User: How can a binder grip a site where a greasy loop of tryptophan and proline lies among arginines and glutamates? It has to cover nonpolar surface while accommodating charges of both signs. The target is a DUF4873 domain-containing protein from Nocardioidaceae, and the binder is a 94-residue minibinder.

Target sequence: MSDAEEQDEATYVGTLELVAGDEVVAARGTLSGVMQPIDGAYHWTGRLEPADALTALATKVGRKPIGVRAPGGTEVTARLGERNPWGGYRVSGTGAPPVPLTR

Starting binder: SNIDKIVRERMDDPYEAMDDVIKEELGEEMTEEQKKLKRRIKATMKIILVSLYSIFRRLMRRGLLSRRQLRRITRIIRRIVRRIVRRIIRRFLQ

Predicted structure:
């Protein structure tokens, strides 16, 4: 019997494009979301793999919101978290995720 | 390398667990003393977890630690991190 609770997590694994003004940076990452909104809205989060271009963008934008999309997809508003000890970043947003996440 | 990615992905779990517990216990609006506590917890935890990351990477490269063993160990570390961070914060709030 499978672990149904583990299989309820929606995941995306692939390239994401981070958009800040005229700048677009590609990063490899994963996304997941919870279809049970805590504050009446859907919340999604993800992990971005370390990359020099990602670090440069994150340093420039600080806490300002950015755009995130999958290649060829719709851009949504997101924020970057603090850099983790291994150079990666957490990304998150409220509302529609950058790709459809299934329950 | 592939080993670096494997260990990094596993070590994200205890690090994120620390952040999650801090948010659960302190909320988003913190006093200046609570912000100072958060910074100290994160600085200390970073040192510990980076050291463990380096050790696990080295052990895996030598064939002395498997992916399954790493997953089990980091799950235990995650549990310990949650318990310790929560206890520190709750003592501070008393």
């Amino acid at each position: 019997m499978s672990d149904a609770e583990e299989q309820d997590e929606a995941t995306y694994v692939g390239t994401l494009e981070l958009v800040a003004g005229d700048e677009v940076v590609a990063a490899r990452g994963t996304l997941s979301g919870v279809m049970q909104p805590i504050d009446g809205a859907y919340h999604w989060t993800g992990r971005l793999e370390p990359a020099d271009a990602l670090t440069a963008l994150a340093t420039k934008v600080g806490r300002k919101p950015i755009g995130v999309r999958a290649p060829g997809g719709t851009e949504v508003t997101a924020r970057l978290g603090e850099r983790n000890p291994w150079g990666g970043y957490r990304v998150s947003g409220t509302g529609a995720p950058p790709v459809p996440l299934t329950r | 390398s592939n080993i670096d990615k494997i260990v990094r992905e596993r070590m994200d779990d205890p690090y994120e667990a620390m952040d999650d517990v801090i948010k659960e216990e302190l909320g988003e609006e913190m006093t200046e003393e609570q912000k100072k506590l958060k910074r100290r917890i994160k600085a200390t935890m970073k040192i510990i977890l980076v050291s463990l990351y380096s050790i696990f990477r080295r052990l895996m490269r030598r064939g002395l630690l498997s992916r399954r063993q790493l997953r089990r160990i980091t799950r235990i570390i995650r549990r310990i991190v949650r318990r310790i961070v929560r206890r520190i914060i709750r003592r501070f709030l008393q």

Reply: Everything said here about structure and binding comes from computed predictions, not measurements. The target presents R47 and R90 on strands, and E49, P50, E82, N84, P85 and W86 on loops. The binder's first helix pairs acidic residues with those arginines and runs past the loops, while its second helix meets target E82, P85 and W86.

User: What does Y15W, in the first helix, do?

Reply: Predicted binding is far stronger. Both the tyrosine and the tryptophan rest against target N84, P85 and W86, so the partners are unchanged. The broader indole ring probably covers this loop more fully. The variant becomes the parent, the best design so far, on which the next substitution is made.

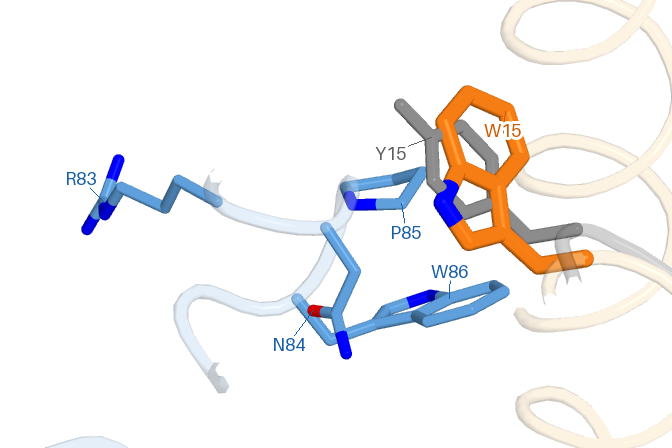
Y15W beside target N84, P85 and W86, with the old side chain gray, the new one orange and target residues blue. These views use one predicted model apiece and draw its polar contacts as dashes; a bond that most other predictions lack is treated as absent in the text.

User: And R8V, on the same helix?

Reply: It ranks worse, so the parent keeps R8. The arginine lies against target P50 and W86, whereas valine reaches only W86. Binder E9 also ceases to sit near the like-charged target E49, without rescuing the result. A short, branched side chain may be a poor replacement for a long, flexible one here.

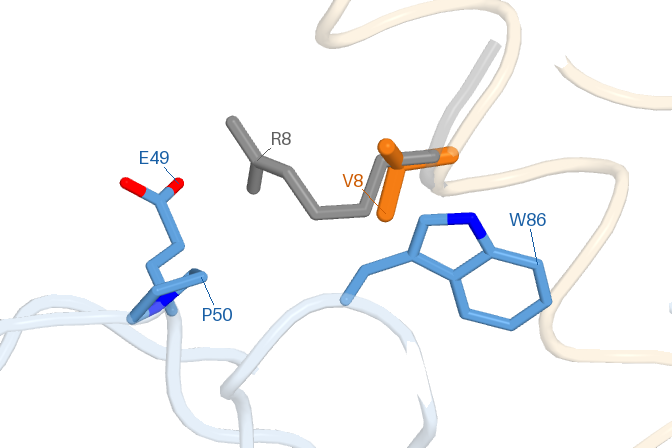
R8V with target E49, P50 and W86.

User: How does L49R fare in the second helix?

Reply: It ranks far worse than the parent. The leucine sits against target W86, but with arginine the binder cannot be placed reliably, so there are no new contacts to interpret. One plausible cause is the cost of putting a charge into nonpolar packing.

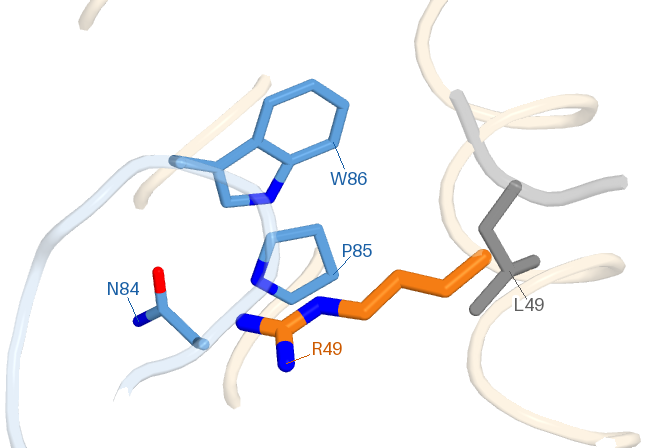
L49R near target N84, P85 and W86.

User: What about L49Y?

Reply: Predicted binding is far weaker, and L49 stays. Tyrosine only grazes target W86, while binder W15 loses W86 and binder R8 loses target P50. Taken with the previous round, this suggests a space that suits a compact, nonpolar side chain and is disturbed by larger, more polar ones.

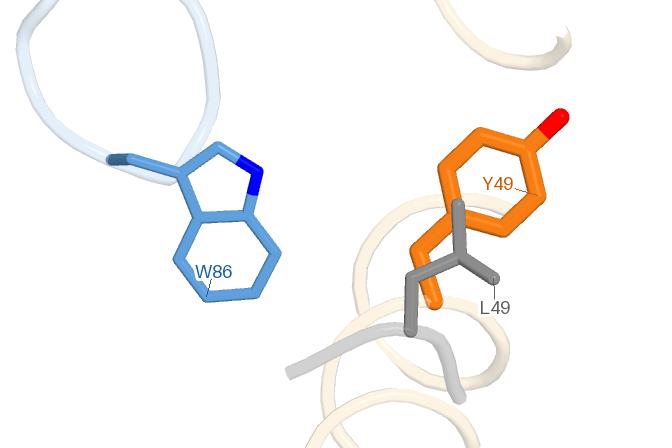
L49Y and target W86.

User: Back in the first helix, what comes of D12E?

Reply: This ranks better and becomes the parent, carrying W15 along. The aspartate touches target R47 and hydrogen-bonds to N84. Glutamate keeps both interactions, adds a salt bridge to R47 and reaches W86, which binder V50 now contacts too. The extra methylene seems to bring the same charge into better range of the arginine.

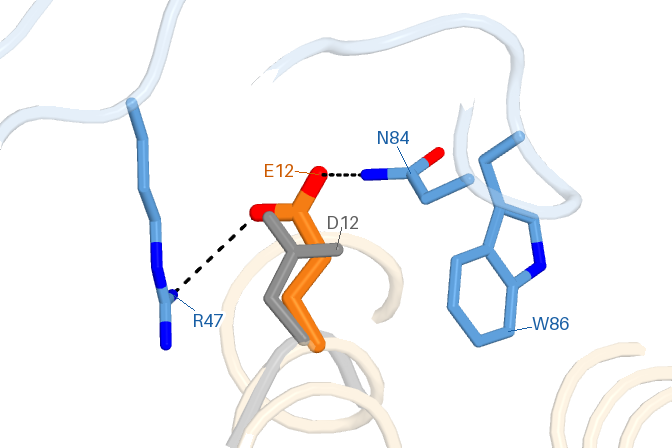
D12E among target R47, N84 and W86.

User: What happens next door with M11Y?

Reply: The design ranks far worse and is set aside. Tyrosine contacts target W86 just as methionine does, but binder E12 and Y53 both lose their hold on that ring. The new side chain may be upsetting the fit of its neighbours even as it keeps its own contact.

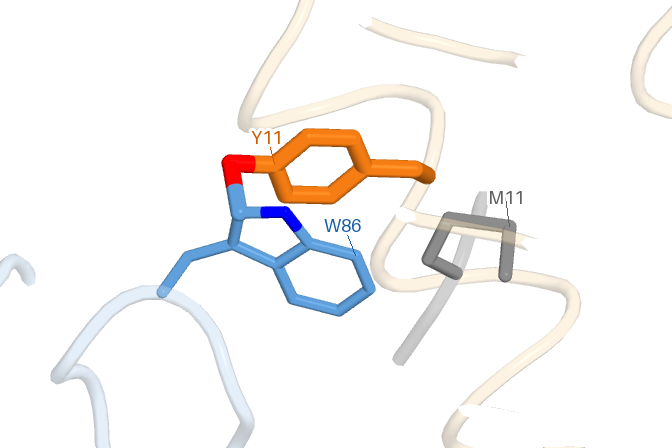
M11Y beside target W86.

User: How does E9Q, also in the first helix, compare?

Reply: It ranks about level with the parent, which keeps E9. Glutamine preserves the backbone hydrogen bond to target R47 and removes a negative charge close to target E49. That repulsion apparently costs little, perhaps because water screens it.

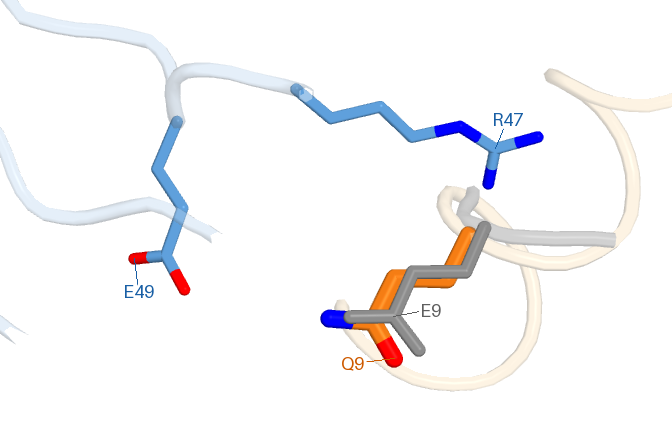
E9Q with target R47 and E49.

User: What does R8M give?

Reply: Predicted binding is essentially unchanged, and R8 remains. Methionine touches target W86 but gives up P50, and the binder settles into a shifted position. Valine loses P50 too, so that loss alone is unlikely to explain its poorer result. Length and flexibility may matter more than charge, though the shift and the different parents blur the comparison.

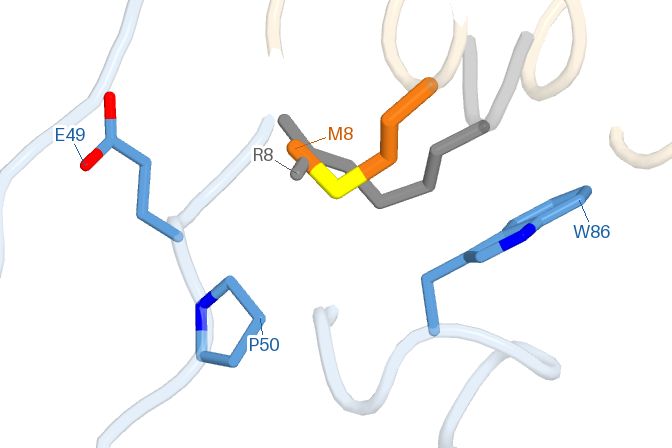
R8M near target E49, P50 and W86.

User: And E9N?

Reply: The ranking hardly moves, so the parent stands. Like glutamine, the shorter asparagine keeps the backbone hydrogen bond to target R47 and removes the like charge near E49. Such tolerance makes sense for a bond that runs through the backbone.

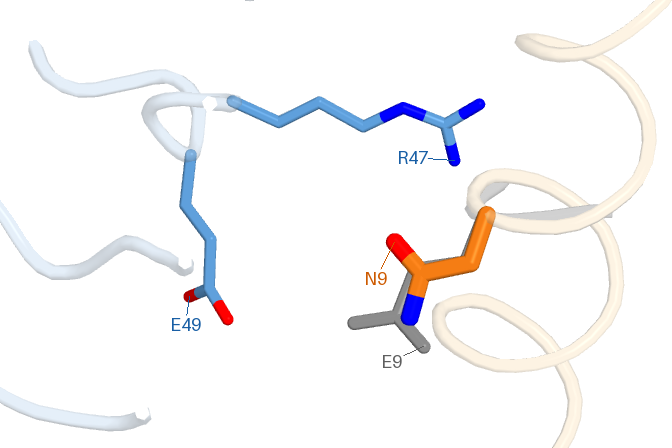
E9N beside target R47 and E49.

User: What is the effect of V50I in the second helix?

Reply: It ranks about the same and is not carried forward. Valine and isoleucine both lie against target P85 and W86. There appears to be room for another carbon, but no evident reward for adding it.

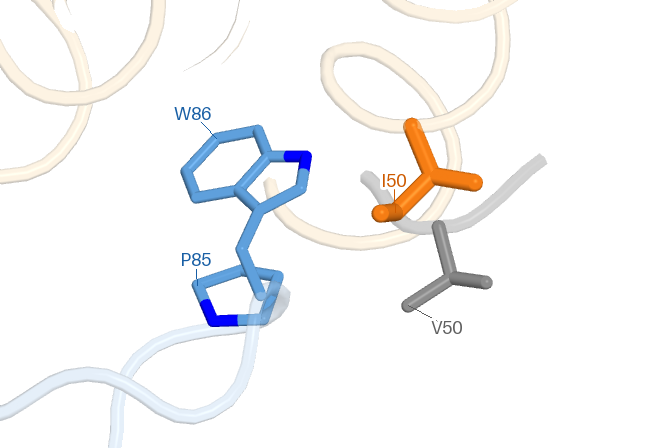
V50I with target P85 and W86.

User: And K46R, a helical turn away?

Reply: Predicted binding holds steady, and K46 stays. Either side chain rests on target P85. Proline offers no charge to pair with, so the contact probably depends on the hydrocarbon stretch that lysine and arginine share.

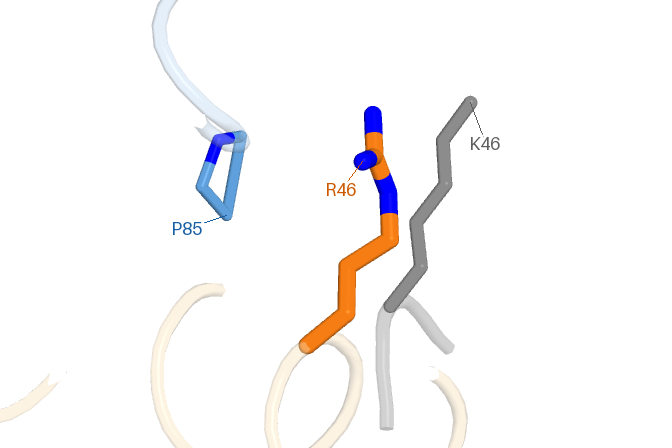
K46R beside target P85.

User: How does the round with E16K, in the first helix, turn out?

Reply: It ranks worse and is dropped. Glutamate lies against target R47 and R90, forming a salt bridge with R47, while lysine keeps only the R90 contact. Binder E12 stops packing against R47, W15 loses target W86, and D20 loses its bridge to R90. Meanwhile binder D13 pairs with R90, E12 settles against target N84, and binder D19 comes near the like-charged target E82. Removing an acid from beside the arginines seems to unsettle the whole network.

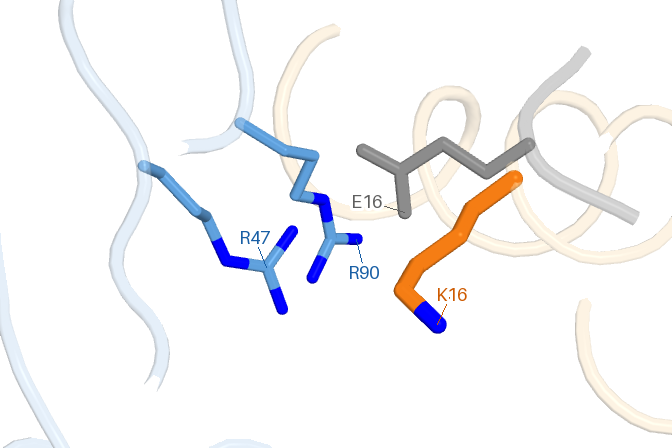
E16K with target R47 and R90.

User: What about M11F?

Reply: This one roughly ties with the parent, so M11 is retained. Phenylalanine maintains the contact with target W86, although binder L49 and V50 lose theirs. An aromatic ring is therefore tolerated, which points to the hydroxyl as the likely trouble in M11Y, through either crowding or the burial of a polar group.

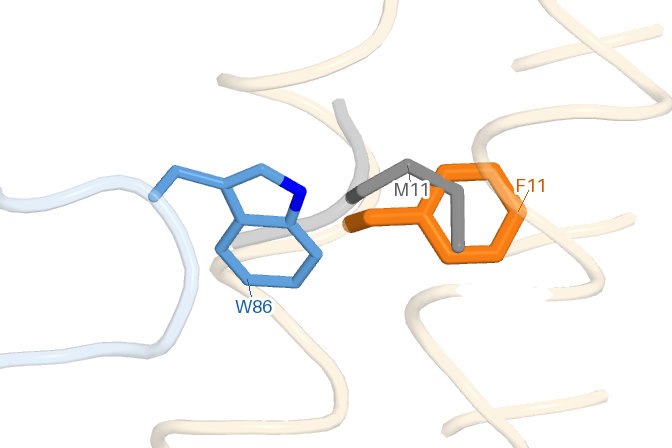
M11F and target W86.

User: What follows from Y53F in the second helix?

Reply: Far weaker predicted binding, so Y53 stays. Tyrosine leans on target W86, but phenylalanine finds no lasting contact with the target. Binder L49 and V50 also come away from W86, and R8 from target P50. The hydroxyl may help position the ring, but no hydrogen bond from it to the target appears, so the contacts leave its role unexplained.

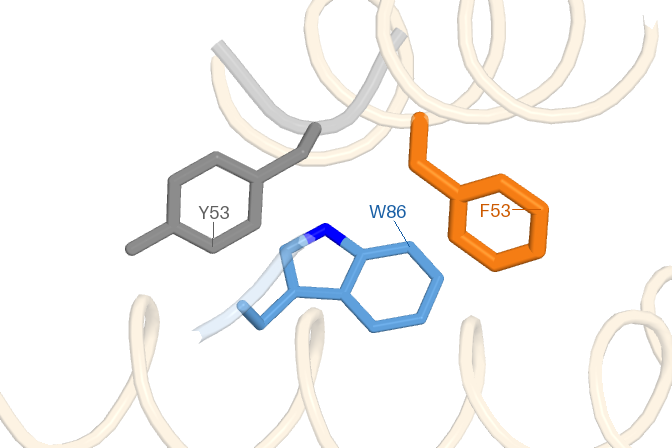
Y53F near target W86.

User: How does K5R do, early in the first helix?

Reply: There is no real change in rank, and the parent keeps K5. Lysine forms a salt bridge with target E49, which arginine merely brushes. That ion pair seems to contribute little.

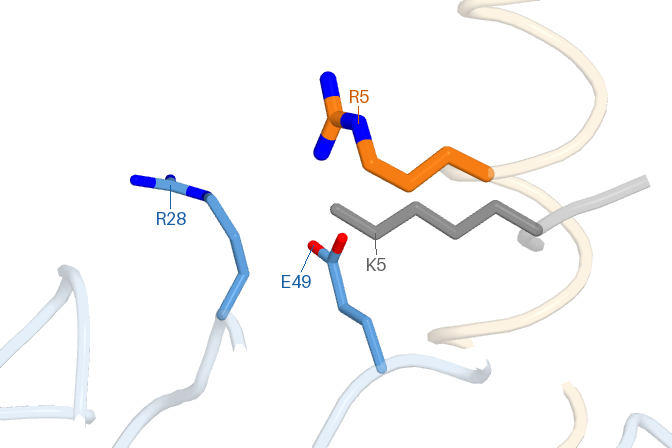
K5R with target R28 and E49.

User: And R10V, further along that helix?

Reply: Predicted binding is much the same, so the substitution is not kept. The arginine sits near the like-charged target R47, whereas valine has no persistent partner on the target. Binder V50 also loses target W86. Any relief from repulsion is presumably small or offset.

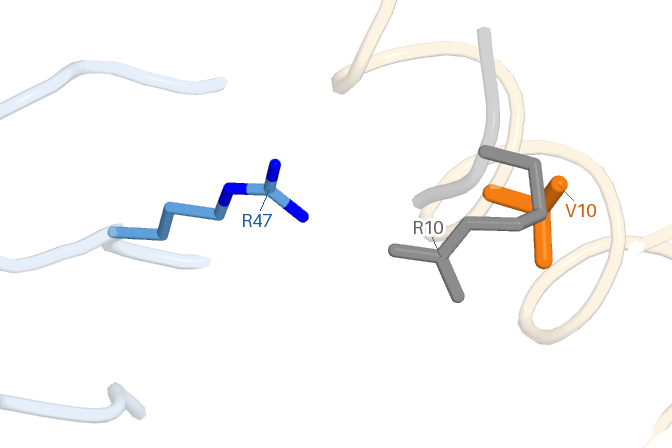
R10V near target R47.

User: What does E16Q do?

Reply: It ranks worse, leaving E16 in place. Glutamine still touches target R90 but loses both the packing and the salt bridge with R47, and binder E9 loses its backbone hydrogen bond to R47. Since glutamine is close to glutamate in size, and lysine also ranks worse, the negative charge is probably what counts.

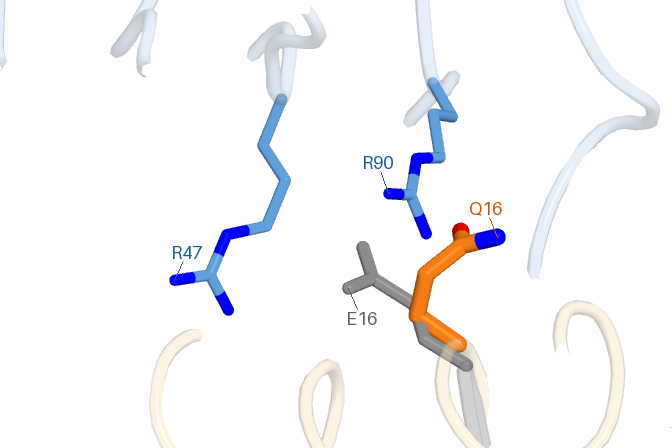
E16Q beside target R47 and R90.

User: How about K46Y in the second helix?

Reply: It ranks on a par with the parent and does not replace it. Tyrosine takes over the lysine's contact with target P85, while binder V50 slips off target W86. Position 46 seems to accept varied side chains that reach the proline, charged or not.

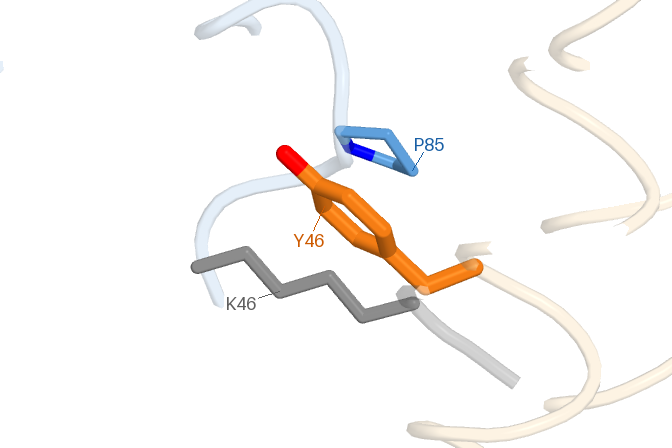
K46Y with target P85.

User: Which design comes out best overall?

Reply: The one carrying Y15W and D12E. It ranks far better than the start, and its interface is predicted with confidence.

Final binder: SNIDKIVRERMEDPWEAMDDVIKEELGEEMTEEQKKLKRRIKATMKIILVSLYSIFRRLMRRGLLSRRQLRRITRIIRRIVRRIVRRIIRRFLQ

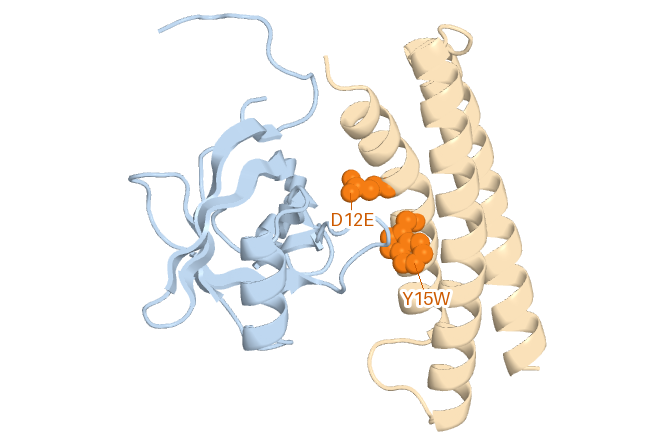
The whole final complex, with the target pale blue, the binder pale orange and the side chains changed by D12E and Y15W as orange spheres.

User: So what does this target want from a binder?

Reply: The predictions favor a close fit around target P85 and W86, with acidic residues facing target R47 and R90. For the loop, that means tryptophan at binder position 15, leucine at 49 and tyrosine at 53, supported by methionine or phenylalanine at 11 and a long, flexible side chain at 8. For the arginines, it means glutamate at 12 and 16. Binder D13 and D20 add salt bridges there, and K38 and K42 pair with target E82, though no round tests their worth.

Binder positions 5, 9, 10, 46 and 50 tolerate the substitutions tried without benefiting, even where a like-charge pairing disappears. The predictions argue against valine at 8 and against neutralizing or reversing the charge at 16. Above all, they favor avoiding arginine or tyrosine at 49, tyrosine at 11 and phenylalanine at 53: around target W86, adding or removing a single hydroxyl can make predicted binding far weaker.